Antibody Fv designs against chimpanzee NADH dehydrogenase [ubiquinone] 1 alpha subcomplex subunit 5

Target sequence: AGVLKKTTGLVGLAVCNTPHERLRILYTKILDVLEEIPKNAAYRKYTEQITNEKLAMVKAEPDVKKLEDQLQGGQLEEVILQAEHELNLARKMREWKLWEPLVEEPPADQWKWPI

Starting Fv: VH: EVQLVESGGGLVQPGGSLRLSCAASGFTFSSFEMNWVRQAPGKGLEWVGEIEPPFVGTTTHYAESVKGRFTISRDDSKNSLYLQMNSLKTEDTAVYYCARLDDYYFDPDSENESESPWGQGTTVTVSS VL: DIVMTQTPLSLSVTPGQPASISCKSSQSLQTSSGNDKLNWVLQKPGQSPQRLIYEVSKRDSGVPDRFSGSGSGTDFTLKISRVEAEDVGVYYCMQSKFGYTFGQGTKLEIK

Computed backbone of the complex, before any changes:
Amino acid sequence: AGVLKKTTGLVGLAVCNTPHERLRILYTKILDVLEEIPKNAAYRKYTEQITNEKLAMVKAEPDVKKLEDQLQGGQLEEVILQAEHELNLARKMREWKLWEPLVEEPPADQWKWPI
Amino acid sequence: EVQLVESGGGLVQPGGSLRLSCAASGFTFSSFEMNWVRQAPGKGLEWVGEIEPPFVGTTTHYAESVKGRFTISRDDSKNSLYLQMNSLKTEDTAVYYCARLDDYYFDPDSENESESPWGQGTTVTVSS
Amino acid sequence: DIVMTQTPLSLSVTPGQPASISCKSSQSLQTSSGNDKLNWVLQKPGQSPQRLIYEVSKRDSGVPDRFSGSGSGTDFTLKISRVEAEDVGVYYCMQSKFGYTFGQGTKLEIK
Repeated sequence: AGVLKKTTGLVGLAVCNTPHERLRILYTKILDVLEEIPKNAAYRKYTEQITNEKLAMVKAEPDVKKLEDQLQGGQLEEVILQAEHELNLARKMREWKLWEPLVEEPPADQWKWPI
Repeated sequence: EVQLVESGGGLVQPGGSLRLSCAASGFTFSSFEMNWVRQAPGKGLEWVGEIEPPFVGTTTHYAESVKGRFTISRDDSKNSLYLQMNSLKTEDTAVYYCARLDDYYFDPDSENESESPWGQGTTVTVSS
Repeated sequence: DIVMTQTPLSLSVTPGQPASISCKSSQSLQTSSGNDKLNWVLQKPGQSPQRLIYEVSKRDSGVPDRFSGSGSGTDFTLKISRVEAEDVGVYYCMQSKFGYTFGQGTKLEIK
């Protein structure tokens, strides 16, 4: 159960009437993407731990205000935005294999892509 | 209370097109990925594709057998899911279901409840 | 590309007797965060499919406790402790770790 409010007080950040549902979906999606990243990658270890902790809080705490206090990310709408950004990052990490160390820095004039 | 109702099936010639619809009710449609699954006569279930909700990017994924020919879309203001089928082949003949296939848990009380609703299906026949 | 293989493909059971269906995945369905992503779906004659079990062993609401799932990694089993007439249908395993993939189905009939 959440507290119904008409605004978050933040520009461009609308109220979410179902924040627990939204967060469970987002955190679950993040964990799913992380399964495709090697277990020994630092990004995966780090993000998986934090995401599991947050998912557990969302599952255990039905009160919006108490959950906001536990998550320490601001209003749940702000936490949702943070989770959306993390999901996008996880997808880019998987797609571009950004967990791998660079073999070599490219020369400065290699910004042109093949055509 | 949760319902998914498919429509738009029918008879179409090879090479033709058809658009299926799925009307959803009884849950917050905009929160969930939605799936199409098909079943050819006398055959098993085959996943066709999925579309994610807007807040996770609204991306689509398709089975290899339909890529480039089928397009999944959604209209969250109408609680509706769509499947546009182009360049139809006889092997596309099937009953088409819309479904939620995820295993999300949404009840924080002592009961573990997860829902996986399926529609009743709509029949597509591709034949000359 | 995950292949889901079920055995047997057909099963004829006397009412009241147990039944067992095996499902093998070509890749591990284990996750580091929890349960393996293996589901069981039943399609009764003339009806739409319905999920029975998710995360290997968790029953959906309303599914009788005579249905149980077990297994891990690549090998999974659905058991029905006492088959009843209403259990007739086709049982599919479905992986949900790498998109979705169904097994071929196992048809359960009553002798």

The site is mostly helical, with a nonpolar patch at target I25 and L26 set among charged residues. At the start, heavy F55 and Y104 cover this patch, heavy E33 and E52 pair with target K29, and the light chain meets target E35. Binder residues are marked heavy or light, and numbering is sequential along each chain. All structures and binding effects here come from computer prediction, not laboratory measurement. Each design is built on and compared with the best so far, called the reference.

Design 1 makes heavy E33D and light K97Y, and the prediction places it above the starting Fv. The shorter heavy D33 keeps the salt bridge to target K29. Light Y97 gives up a salt bridge to target E35 and only grazes it, while neighboring light F98 comes to rest on target E36. The new packing may offset the lost charge pair, but neither substitution is tested alone. This becomes the reference.

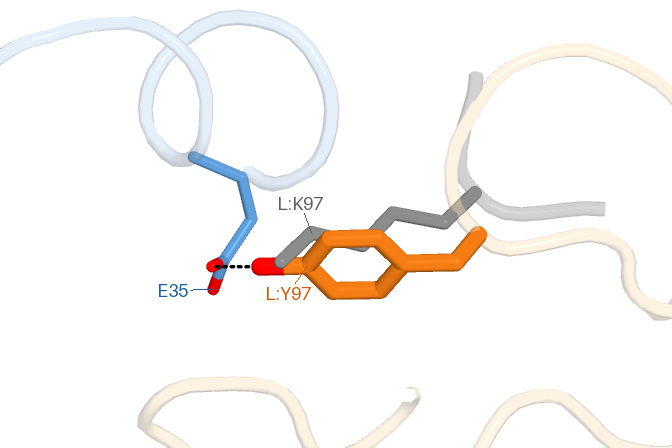
Light K97Y beside target E35, with the old side chain gray, the new one orange and the target blue. The close-ups each come from a single predicted structure, whose polar contacts are dashed; only those that persist from model to model count as bonds in the text.

Were the binder to take on heavy V56L and light T31R, as in design 2, the predicted result would be about the same binding. Heavy L56 trades contact with target L87 for I25 and L26, and light R31 adds a salt bridge to target D32. Both look chemically well matched, but other contacts go, including that of heavy F32 with target E21. The reference stays.

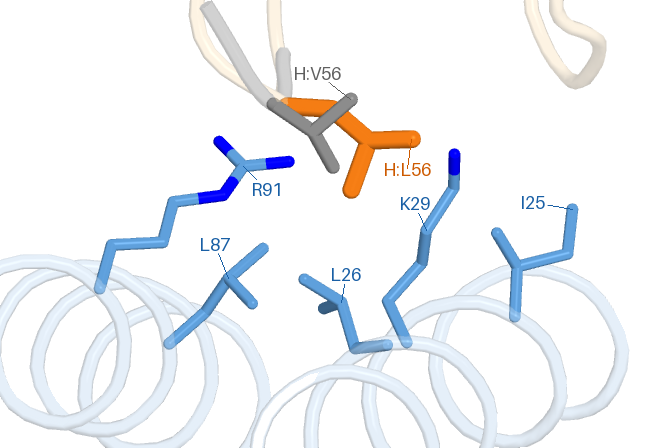
Heavy V56L among target I25, L26, K29, L87 and R91.

Design 3, the heavy V56E/T59W/D107W and light S32R variant, is predicted to bind far less tightly than the reference. Its placement on the target is too uncertain for contacts to be read. Plausibly, a charge at heavy 56 spoils nonpolar packing, or arginine at light 32 fits poorly where serine bonded to target R44 and E48. The two bulky tryptophans could equally be responsible. None is kept.

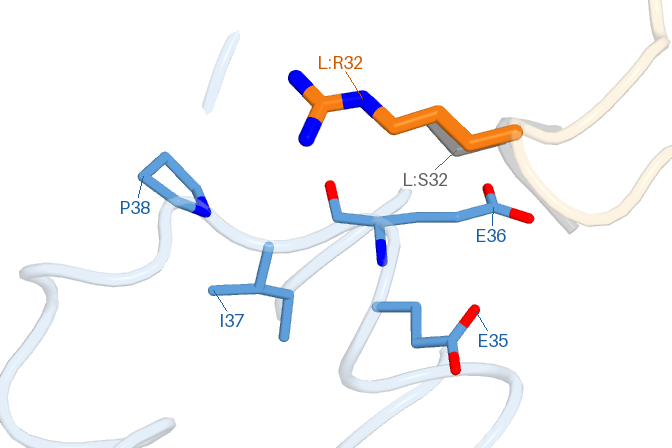
Light S32R near target E35, E36, I37 and P38, with the old binder overlaid on the new pose.

Design 4, the binder with heavy D103N and light S32T, is a predicted hit comparable to the reference. Heavy 103 has no lasting target contact in either form. Light T32 keeps the hydrogen bonds to target E35 and R44, but leans against E48 where serine bonded to it. Threonine retains a small hydroxyl side chain, which probably explains the tolerance. Design 1 remains the reference.

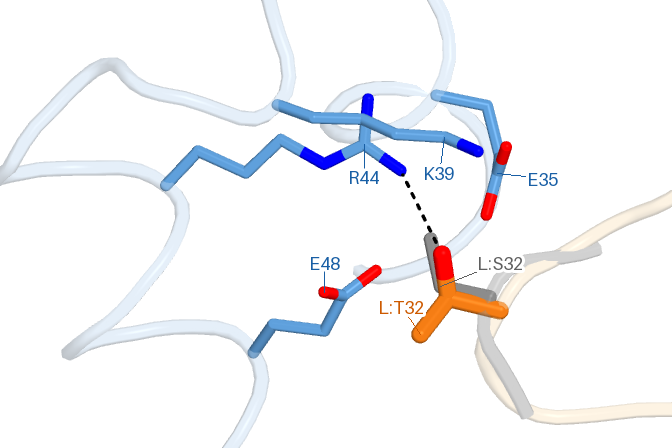
Light S32T with target E35, K39, R44 and E48.

With heavy V56L/E113F and light T31R in place, design 5 is predicted to outbind the reference. Heavy L56 again reaches target I25 and L26, and light R31 again pairs with target D32. The only difference from design 2 is heavy E113F, so that substitution tips the balance in this background. Heavy E113 lay near target E21, while the phenylalanine makes no steady contact, suggesting that the gain comes from relieving repulsion between two acids. All three substitutions carry forward.

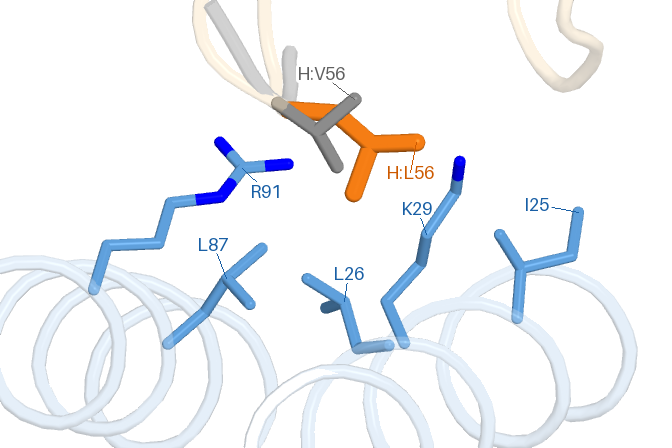
Heavy V56L with target I25, L26, K29, L87 and R91.

Modelling of design 6, heavy D102S/Y105T, places it level with the reference. Heavy 102 has no settled partner before or after. Heavy 105 stops packing against target E21 and bonds through its backbone to target R24, while heavy F106 and N112 pick up E21. The loop seems to redistribute its contacts without net benefit, and the reference stands.

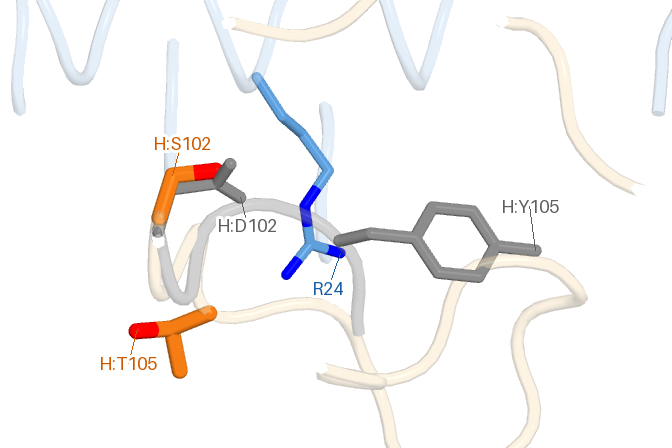
Heavy D102S/Y105T and target R24, with the old binder overlaid on the new pose.

Were the binder to adopt heavy S31D and light S33N/F98K, as in design 7, binding would be expected to stay about the same. Heavy D31 exchanges a hydrogen bond to target E21 for one to T18 and a salt bridge to R22, though its charge now sits near E21. Light N33 loses serine's contacts with target L31 and N52, and light K98 finds no partner. Gains and losses may cancel, and nothing is kept.

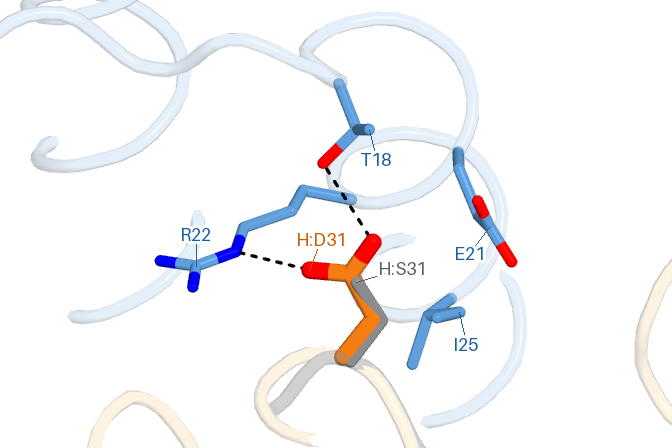
Heavy S31D with target T18, E21, R22 and I25.

Design 8, the light R31Y/S33N/Y97N variant, is computed to bind less tightly than the reference. Light Y31 lies against target E35 and E36 but cannot replace arginine's salt bridge to D32. Light N33 shifts from target L31 and N52 to E35, and light N97 has no steady contact. Heavy E52 also loses its bridge to target K29, which pairs with heavy D102 instead. Losing a positive charge beside this acidic surface is a likely contributor, though it is not isolated. The design is dropped.

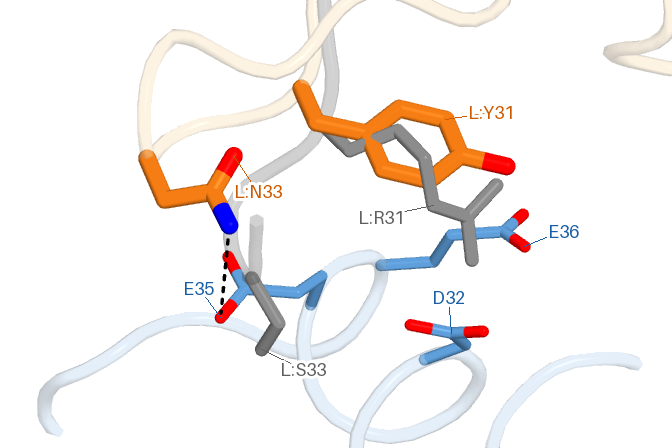
Light R31Y/S33N near target D32, E35 and E36, with the old binder overlaid on the new pose.

With heavy F106V/S110N and light F98N in place, design 9 appears in the model to match the reference. Heavy 106 loses its backbone hydrogen bond to target R24, while heavy F113 settles against target E21. Heavy 110 and light 98 had little or no contact to lose, which may explain their tolerance. Design 5 remains the reference.

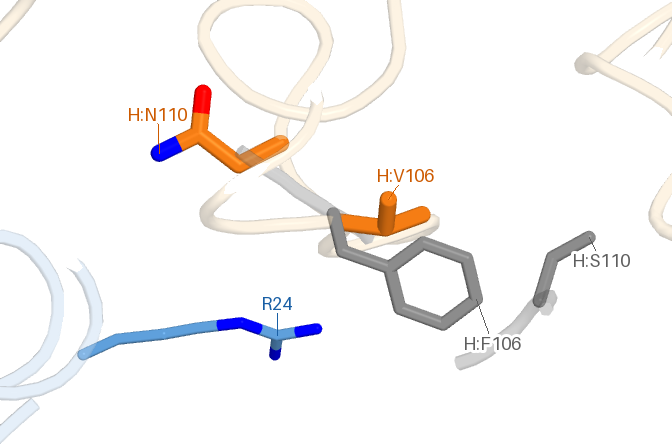
Heavy F106V/S110N with target R24.

Design 10, the binder with heavy S31D/F106V and light S32E/S33N, is a computed hit comparable to the reference. Heavy D31 again bridges to target R22, and heavy 106 moves from target R24 to E21. Light E32 swaps the hydrogen bond to target R44 for a salt bridge to K39, and light N33 bonds to target E35, E48 and N52. However, heavy D31 lies near target E21 and light E32 near target E48, so repulsion may offset the added bonds. The reference is unchanged.

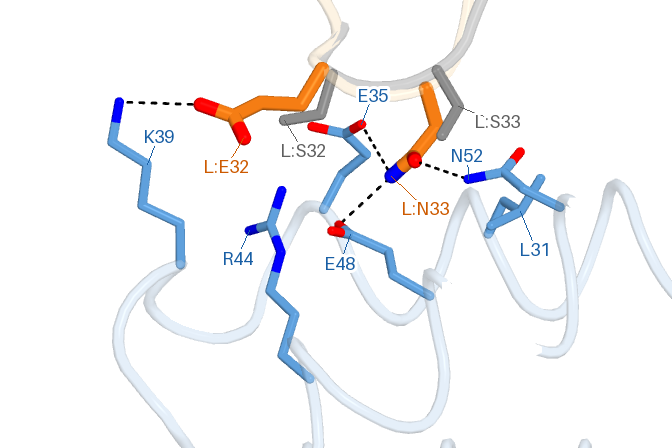
Light S32E/S33N among target L31, E35, K39, R44, E48 and N52.

Modelling of design 11, heavy S31D/D103N/Y105D and light S32T, places it above the reference. Heavy D31 engages target T18 and R22. Heavy 105 leaves target E21 to heavy F106 and makes a backbone hydrogen bond to target R24. Light T32 adds packing against target E48, and heavy N103 still has no steady contact. Only heavy Y105D is new, but the others have never all appeared together, and threonine made the same backbone bond in design 6 without a gain. The credit therefore goes to the combination, which becomes the reference.

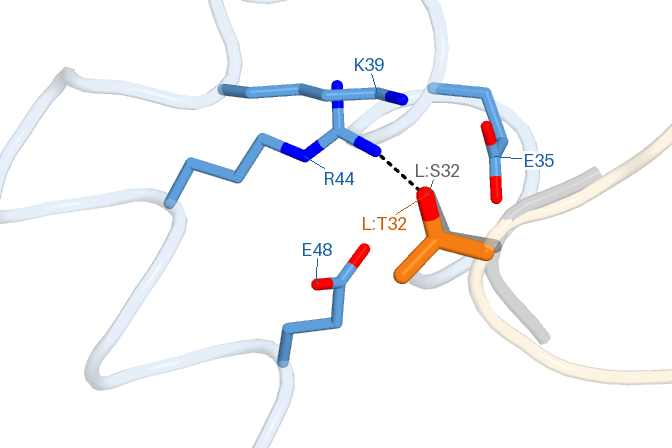
Light S32T beside target E35, K39, R44 and E48.

Were the binder to take on heavy D105S/F106V and light T32S, as in design 12, the predicted result would be weaker binding. Heavy S105 keeps the backbone bond to target R24, but heavy V106 no longer packs against that residue, and light S32 loses touch with target E48. Heavy F55 and L56 also slip off target I25. Trimming three side chains at once may loosen the fit, and none of the changes is kept.

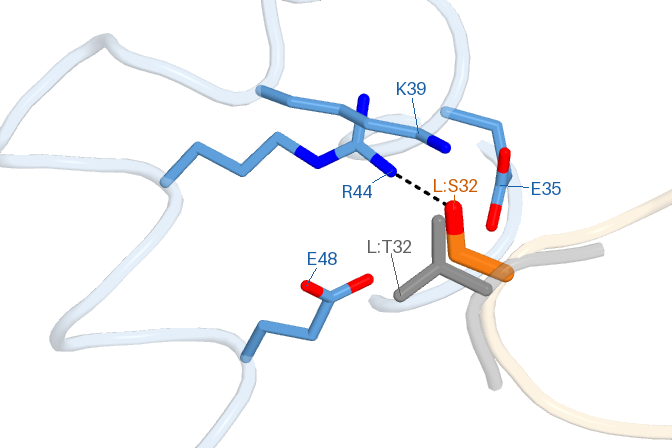
Light T32S with target E35, K39, R44 and E48.

Design 13, the heavy P54K/S110D variant, is predicted to bind less tightly than the reference. Neither position holds a target contact before or after, so direct contacts do not explain this. Heavy F55 and L56 again lose target I25, and heavy Y104 loses its backbone bond to target R24. Proline may help shape the loop carrying heavy 55 and 56, but that is conjecture. The reference stays.

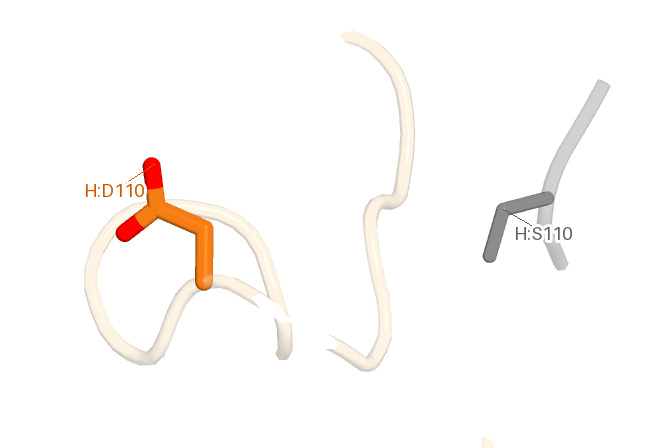
Heavy S110D, with the old binder overlaid on the new pose and no target residue near enough to draw.

With heavy F106V/S116V and light R31K/T32S in place, design 14 is predicted to match the reference. Light K31 preserves the salt bridge to target D32, suggesting that either positive side chain serves. Heavy V106 and light S32 shed packing, and heavy 116 stays off the target. Unlike design 12, this variant retains heavy D105, whose new salt bridge to target K59 may compensate. Nothing carries forward.

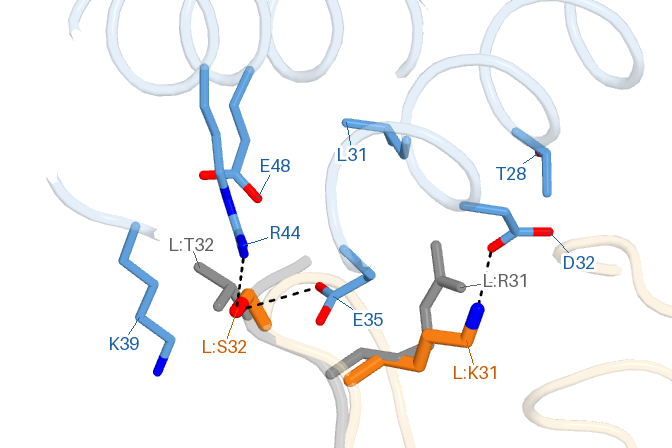
Light R31K/T32S with target residues including D32, E35, R44 and E48.

Modelling of design 15, heavy F106V/S110N, places it level with the reference. Heavy V106 only brushes target R24, heavy N110 has no partner, and heavy D105 again pairs with target K59. Heavy F55 and L56 lose target I25 here too, so that loss alone is unlikely to explain designs 12 and 13. The reference stands.

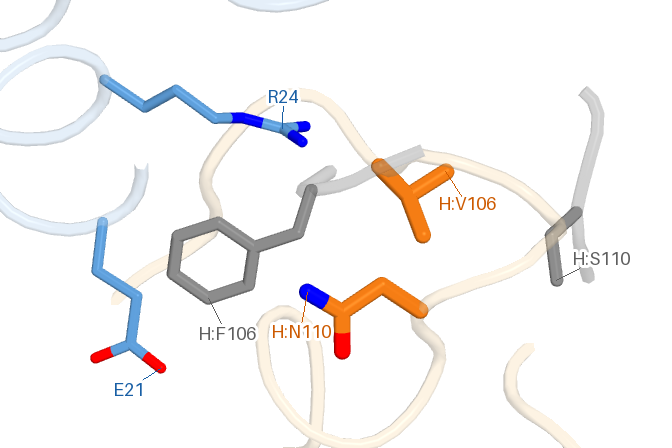
Heavy F106V/S110N with target E21 and R24.

Were the binder to adopt heavy F106I/F113L and light Q30E/S33N, as in design 16, little change in binding would be expected. Heavy I106 still rests on target R24, heavy L113 keeps an uncharged side chain near target E21, and light E30 makes no lasting contact. Light N33 adds hydrogen bonds to target E35 and E48, but light T32 loses its packing on E48, so the extra bonds may merely replace other contacts. These substitutions are not kept.

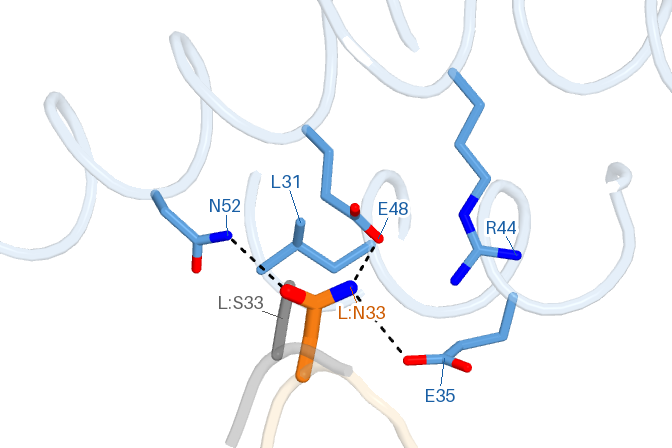
Light S33N among target L31, E35, R44, E48 and N52.

The best overall is design 11, which carries heavy S31D/E33D/V56L/D103N/Y105D/E113F and light T31R/S32T/K97Y. It is predicted to bind far better than the starting Fv, and its interface is modelled with confidence.

Final Fv: VH: EVQLVESGGGLVQPGGSLRLSCAASGFTFSDFDMNWVRQAPGKGLEWVGEIEPPFLGTTTHYAESVKGRFTISRDDSKNSLYLQMNSLKTEDTAVYYCARLDNYDFDPDSENFSESPWGQGTTVTVSS VL: DIVMTQTPLSLSVTPGQPASISCKSSQSLQRTSGNDKLNWVLQKPGQSPQRLIYEVSKRDSGVPDRFSGSGSGTDFTLKISRVEAEDVGVYYCMQSYFGYTFGQGTKLEIK

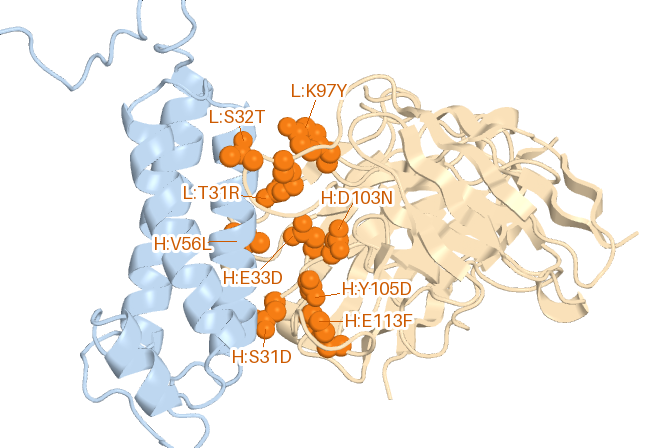
The whole final complex, with the target pale blue, the binder pale orange and the side chains that differ from the start as orange spheres.

The predictions favor a nonpolar center flanked by matched charges. Heavy F55, L56 and Y104 supply aromatic and aliphatic side chains around target I25 and L26. Acids at heavy 31, 33 and 52 meet target R22, K29 and R91, while the backbone of heavy 104 and 105 holds target R24. On the light chain, the favored pattern is arginine or lysine at 31 for target D32, followed by small polar residues at 32 and 33 for target E35, R44 and N52.

The predictions also favor an uncharged residue over glutamate at heavy 113, near target E21, the clearest single lesson here. Heavy 106 often tolerates a smaller nonpolar side chain, and asparagine at light 33 brings no evident gain. Changes to avoid, though each is seen only in combination, are a charge at heavy 56, tryptophans at heavy 59 and 107, arginine at light 32, loss of the positive charge at light 31 and replacement of heavy P54.